Scientist: The target is the bacterial copper chaperone PCu(A)C: MRAFYPLIALAAPLALAACGDPAPTYIDQAWVRLSPNKDMPSSGYFVAHGGDADTALRGVLTDYALKVEMHESMSEGGKMTMKPLDSVPIPAKSKVAFAPGGKHLMLWGVNDTAIGRGKMTLTFLLANGDRLLVDAVIQKPGAAARAAESAEHEAH

The starting design is an 89-residue minibinder: SPEERRDAMQDEIMEEFLRIMEELKDRPIRSQDELNEVYGSGKARLGAVLEDIDRRFGVSDDERADLKRYIQVLLGPLLWALQKKLEAN

Modelled complex:
């Protein structure tokens, strides 16, 4: 006795839409703390989120500062150092934080346009040639720091 | 308000930081050992301001963590300035 079941080949096109593009690397939580005076660099922080592929952060640029450098503060056997970073790995599916006490941006000469707007666009240069544009929120110096800056300016 | 309270506490820490930077303004740093001592002293002074704030007002665990992060932000520029002084000697 033979039983034949007709085989209906149904295409399942809906499953393919969710697997199309690899997840990108992205940057969020970007902010800048302005220095209390112009002779000191401002500090920048953010979180990098690795996508489906390994990459690296090769640099950070902006039209709103004279210079931006990546640095890391380190303590080795009680010796305090700060070193420049030329490249920061961003492994797939990882978080890499630039946070107080660790990796950070140093920014010189943040201009008055950015300060007046309370934000500045940072361009993050990835190893694969991608450029990520992210707005950083500017945290101005406190009242004490602003008063000291004004007194220094007038005394000169 | 909670924001005014946070700003007042941060301002006290910033005032001490500005005093530290003024004391260092014309001071040469001649060795790594001297750098470590001055940095450690500056860090301790900023920590002491936090402890004095806590003694006067009482800070929550979250407020203490926020003030410690604020101190870490200030310690970056301090270390940078000390390294520039060491390189100049």
């Amino acid at each position: 006795m033979r039983a034949f079941y007709p085989l209906i080949a149904l295409a399942a096109p809906l499953a393919l839409a969710a697997c199309g593009d690899p997840a990108p690397t992205y940057i969020d939580q970007a902010w800048v703390r302005l220095s209390p005076n112009k002779d000191m660099p401002s500090s920048g922080y953010f979180v990098a989120h690795g996508g489906d592929a390994d990459t690296a952060l090769r640099g950070v640029l902006t039209d709103y500062a004279l210079k931006v450098e990546m640095h890391e503060s380190m303590s080795e056997g009680g010796k305090m150092t700060m070193k420049p970073l030329d490249s920061v790995p961003i492994p797939a599916k990882s978080k890499v934080a630039f946070a107080p006490g660790g990796k950070h941006l140093m920014l010189w000469g943040v201009n008055d346009t950015a300060i007046g707007r309370g934000k500045m666009t940072l361009t993050f240069l990835l190893a694969n040639g991608d450029r990520l544009l992210v707005d950083a929120v500017i945290q101005k110096p406190g009242a004490a720091a602003r008063a000291a800056e004004s007194a220094e300016h007038e005394a000169h | 308000s909670p924001e005014e309270r946070r700003d007042a506490m941060q301002d006290e820490i910033m005032e001490e930081f500005l005093r530290i930077m003024e004391e260092l303004k014309d001071r040469p740093i001649r060795s790594q050992d001297e750098l470590n001592e001055v940095y450690g002293s500056g860090k301790a002074r900023l920590g002491a301001v936090l402890e004095d704030i806590d003694r006067r007002f009482g800070v929550s665990d979250d407020e203490r963590a926020d003030l410690k992060r604020y101190i870490q932000v200030l310690l970056g520029p301090l270390l940078w300035a000390l390294q520039k002084k060491l390189e100049a000697n």

Where does it sit?

Colleague: It covers strands bearing the target's R33, Y45, M80, M82 and W108, loops around M40 and P100, and a helical stretch near A145. All structures and outcomes here are computed, and only experiments could confirm them.

Scientist: What does V73S in the binder do?

Colleague: V73S ranks about level with the start, which stays the running best. In helix 3, valine rests against the target's R33, Y45 and P100. Serine keeps the latter two contacts and hydrogen-bonds to R33, perhaps making up for its smaller nonpolar surface.

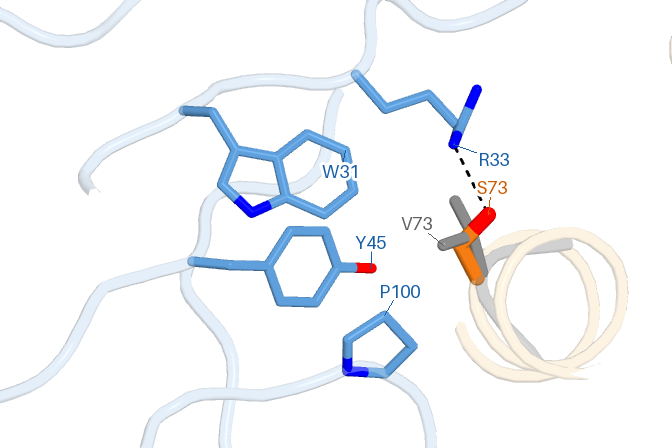
V73S with the old side chain in gray, the new in orange, and target residues W31, R33, Y45 and P100 in blue. In every panel, a dashed line is a polar contact in that particular model; the text follows the consensus of the predictions, so the two can differ.

Scientist: And D11L, in helix 1?

Colleague: D11L ranks lower and is dropped. Aspartate only grazes the target's G142, A143 and A144, whereas leucine meets A147. Binder D7 gains a salt bridge to target R146, but binder M14 and E15 lose their packing against target A145 and A144. That rearrangement may cost more than it returns.

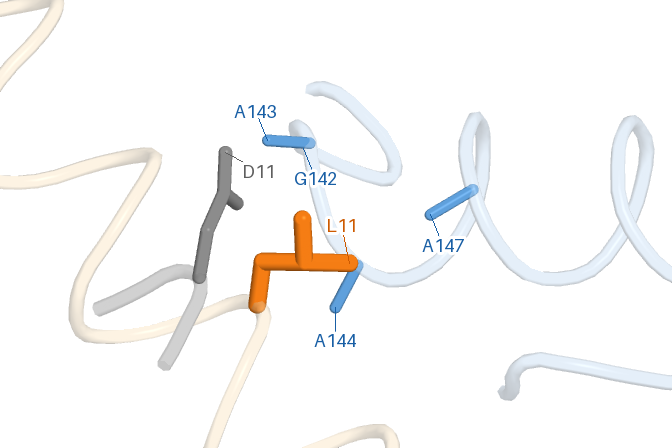
D11L beside target G142, A143, A144 and A147.

Scientist: How about Q72A?

Colleague: With Q72A the rank hardly moves, so glutamine stays. Both side chains at this helix 3 position lie against target P100, suggesting that the amide adds little.

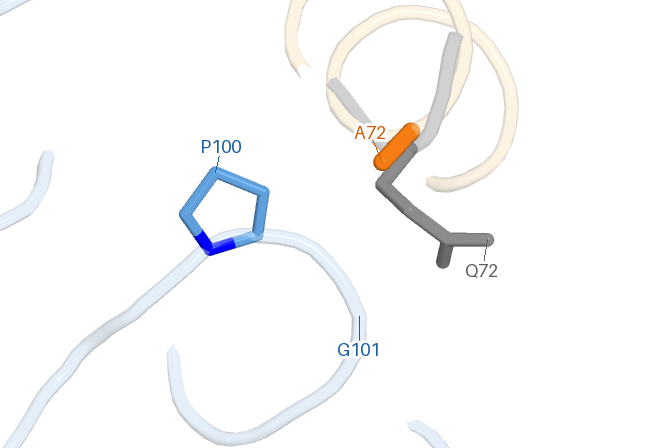
Q72A with target P100 and G101.

Scientist: What happens with N36V?

Colleague: The N36V variant ranks lower than the running best. Asparagine in helix 2 hydrogen-bonds to the backbone of target G78 and M80, while valine merely brushes them. Exposed backbone offers polar partners that a hydrocarbon side chain cannot satisfy, which probably explains the loss.

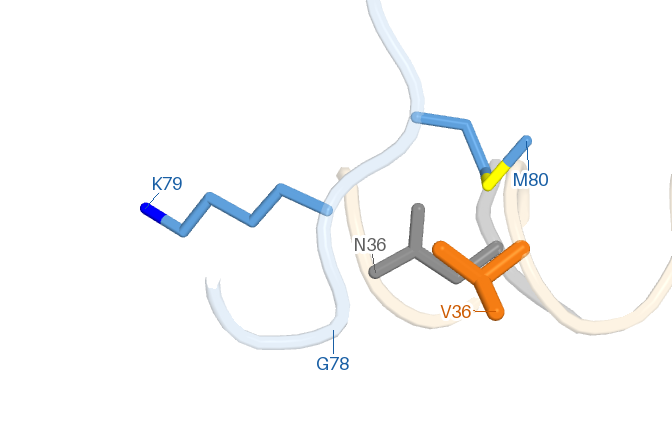
N36V near target G78, K79 and M80.

Scientist: And N36T/V73W/L79H together?

Colleague: N36T/V73W/L79H ranks far lower, leaving the start in place. The original residues supply those backbone bonds, the packing around target Y45, and L79's contact with target M80 and M82. The variant cannot be placed reliably, so there are no new contacts to interpret. Crowding by tryptophan or added polarity beside the methionines could contribute, but no single edit can be blamed.

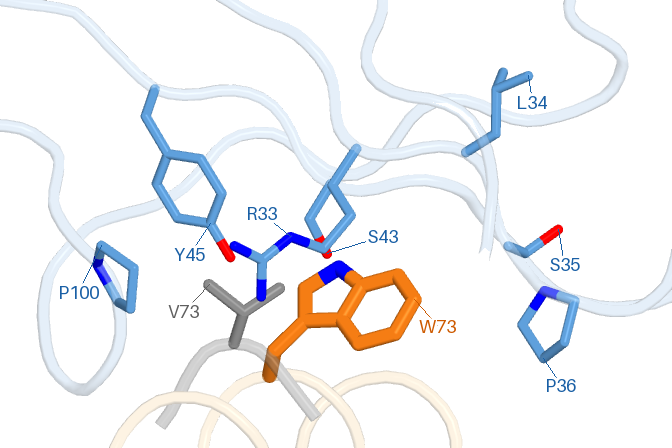
V73W with target residues including R33, P36, Y45 and P100.

Scientist: What about R69E, in helix 3?

Colleague: R69E ranks higher and becomes the running best. Arginine scarcely reaches target P100, but glutamate settles against both P100 and W31. Its shorter side chain may fit those rings better. Reversing the charge could also help near target R33, although no salt bridge appears.

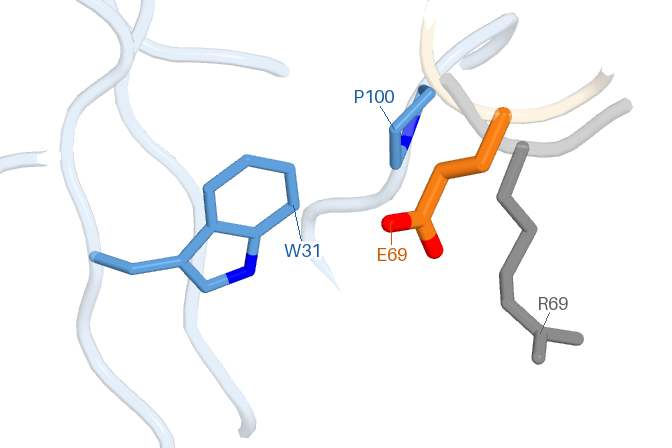
R69E alongside target W31 and P100.

Scientist: What does Y70A do on that background?

Colleague: Y70A leaves the rank essentially unchanged and is not kept. Tyrosine in helix 3 leans on target R33, while alanine has no lasting contact. That packing appears dispensable.

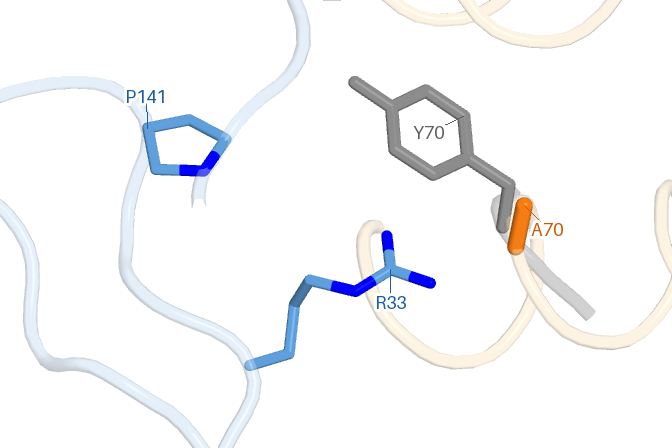
Y70A with target R33 and P141.

Scientist: How does E15D/N36D/G76D fare?

Colleague: E15D/N36D/G76D ranks higher, so all three edits join R69E in the running best. Binder position 15 goes from no stable contact to skimming target A144. D36 keeps the backbone bond to target M80, loses the one to G78 and lies against K79.

In helix 3, glycine 76 hardly meets target M82, whereas aspartate hydrogen-bonds to target Y45 and the G101 backbone and rests against H104. Elsewhere, binder Q72 gains target G101, binder P77 gains target M40, and binder W80 loses target M106. Supplying a hydrogen-bond acceptor at 76 is a plausible reason for the gain, but the edits are not separated.

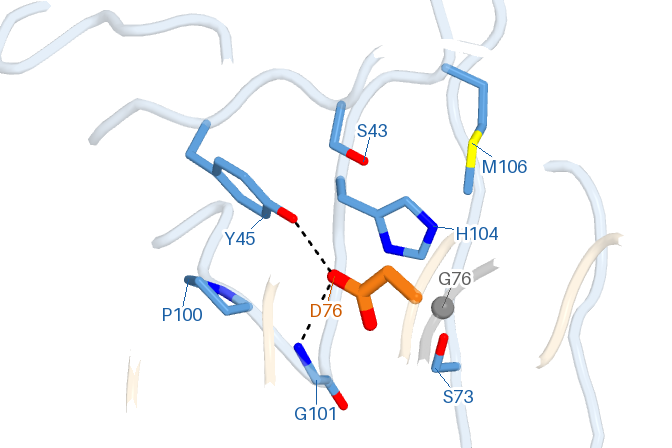
G76D among target residues including Y45, S73, G101 and H104.

Scientist: What does Q72A do in this setting?

Colleague: Q72A again ranks about the same and is set aside. Glutamine now lies against target P100 and G101, which alanine only grazes, while binder D76 gains a hydrogen bond to target S73. Either these changes offset each other or both matter little.

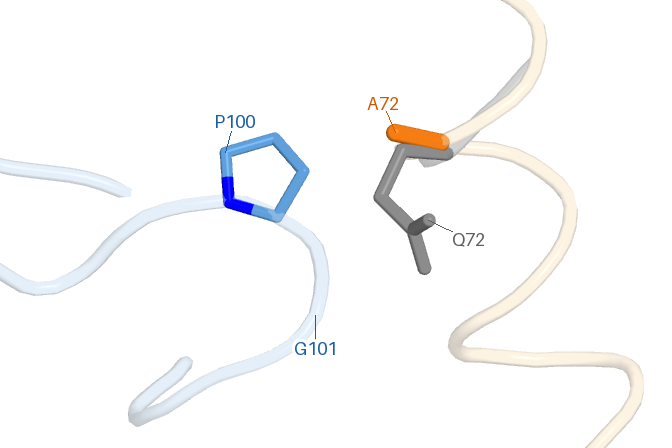
Q72A next to target P100 and G101.

Scientist: And Q83I?

Colleague: Q83I roughly ties with the running best, which stands. Late in helix 3, glutamine makes only glancing contact with target M80, T81 and M82. Isoleucine packs against the last two, and binder W80 regains target M106, but binder L35 loses target M80. It looks like an even trade.

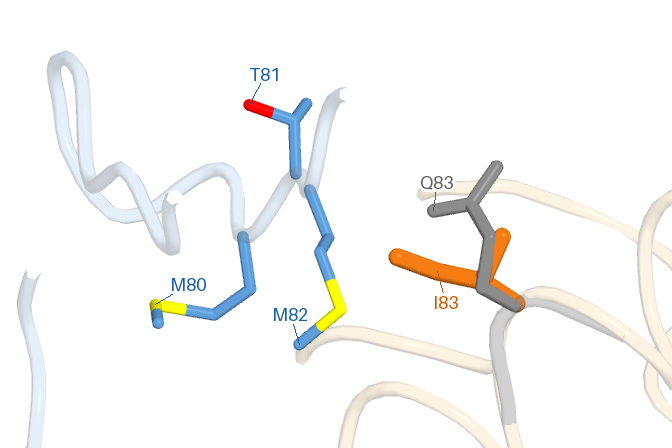
Q83I beside target M80, T81 and M82.

Scientist: What comes of D36L/Y70K/D76L?

Colleague: D36L/Y70K/D76L ranks far lower and is discarded. L36 touches target M80 but gives up the backbone bond. K70 replaces tyrosine's packing against target R33 with a nearby like charge. L76 contacts target M82 and H104 but cannot hydrogen-bond to Y45 or G101. Lost polar pairing and charge repulsion probably outweigh the added nonpolar contact, though each edit's share is unknown.

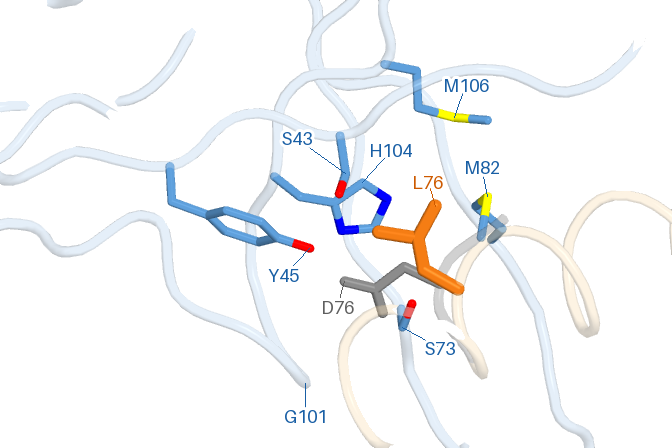
D76L with target residues including Y45, M82, G101 and H104.

Scientist: How about F17E, in helix 1?

Colleague: F17E makes no real difference to the rank, and phenylalanine stays. Its ring covers target P36 and M40, whereas glutamate finds no steady partner. Other contacts shift: binder W80 and A81 pick up target M40 as binder P77 loses it, for example. Such repacking may compensate.

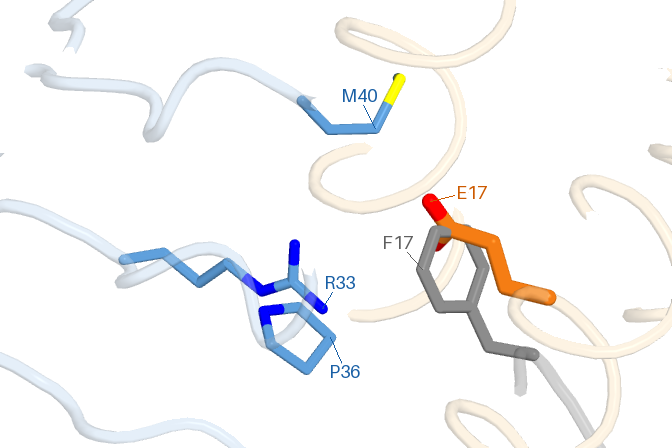
F17E near target R33, P36 and M40.

Scientist: And E69Q?

Colleague: E69Q ranks on a par with the running best, so glutamate remains. Both residues sit against target W31. This suggests that the earlier gain comes from fit or from removing arginine, with no need for a negative charge.

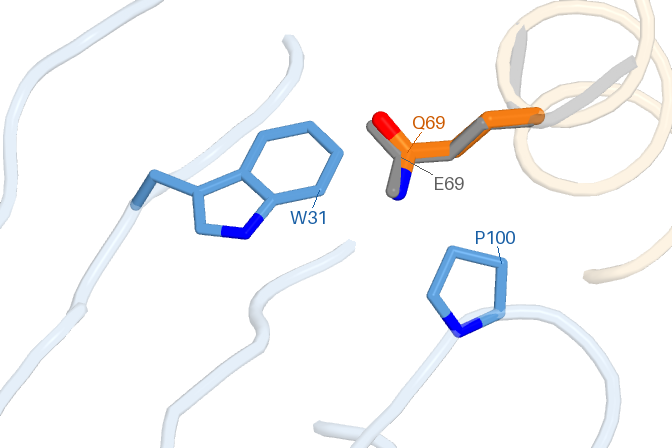
E69Q with target W31 and P100.

Scientist: What does P77L do?

Colleague: The design ranks higher with P77L, which is carried forward. Proline in helix 3 contacts only target M40, while leucine spans P36, M40 and P41. Binder L79 also gains target T81, and binder W80 gains target M106. Binder D76 switches its hydrogen bond from target Y45 to S73, and binder F17 loses target P36. Leucine probably fits this nonpolar loop more fully, and replacing proline may also steady the helix.

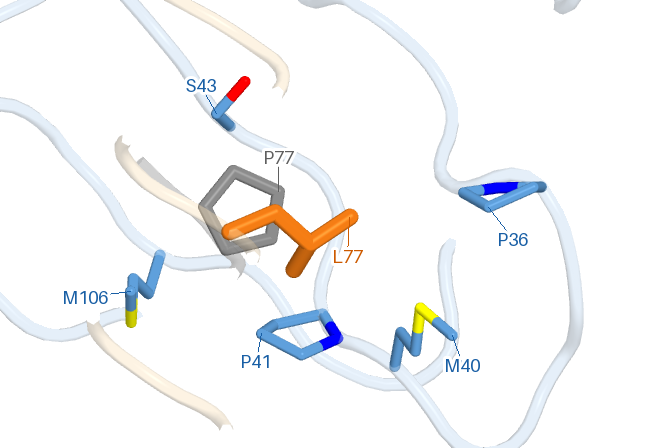
P77L among target P36, M40, P41, S43 and M106.

Scientist: And R6M?

Colleague: R6M ranks about the same and is not adopted. Arginine in helix 1 sits near the similarly charged target R33, and methionine makes no persistent contact. Any repulsion there seems to cost little.

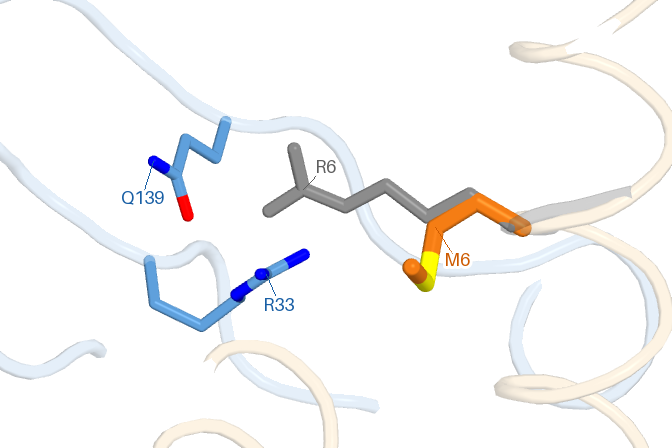
R6M with target R33 and Q139.

Scientist: Which design is best overall?

Colleague: The one carrying E15D/N36D/R69E/G76D/P77L, which ranks far higher than the start and has a confidently predicted interface: SPEERRDAMQDEIMDEFLRIMEELKDRPIRSQDELDEVYGSGKARLGAVLEDIDRRFGVSDDERADLKEYIQVLLDLLLWALQKKLEAN

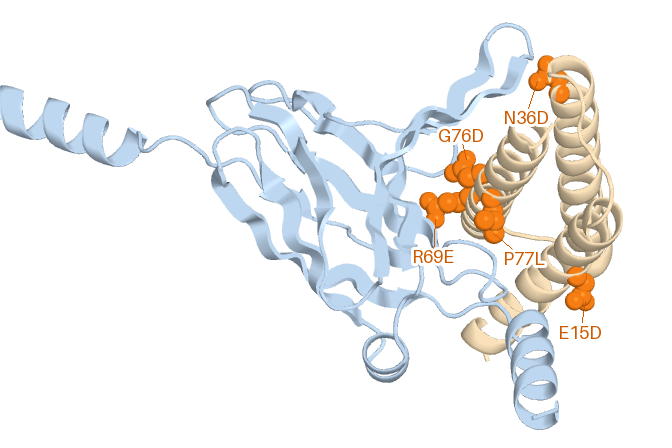
The whole complex, with the target in pale blue, the binder in pale orange and the side chains of E15D/N36D/R69E/G76D/P77L as orange spheres.

Scientist: So what does this target want from a binder?

Colleague: The predictions favor a nonpolar face on helix 3: leucine at 77 against target P36, M40 and P41, leucine at 79 against target M80 and M82, and tryptophan at 80 reaching target M106 and W108. The case for the last two rests on contacts, as neither is edited alone.

Around that face, they favor polar partners for exposed target backbone. Binder Q32 and asparagine or aspartate at 36 serve target M80, binder D11 serves target A143 and A144, and binder D76, supported only by combined edits, serves target G101. Glutamate or glutamine suits position 69, beside target W31. Binder positions 6, 17, 70, 72, 73 and 83 tolerate the single edits tried.

The predictions disfavor leucine at 11, valine at 36, arginine at 69 and proline at 77. Less directly, they argue against lysine at 70, next to target R33, and against trading the hydrogen bonds at 76 for nonpolar bulk.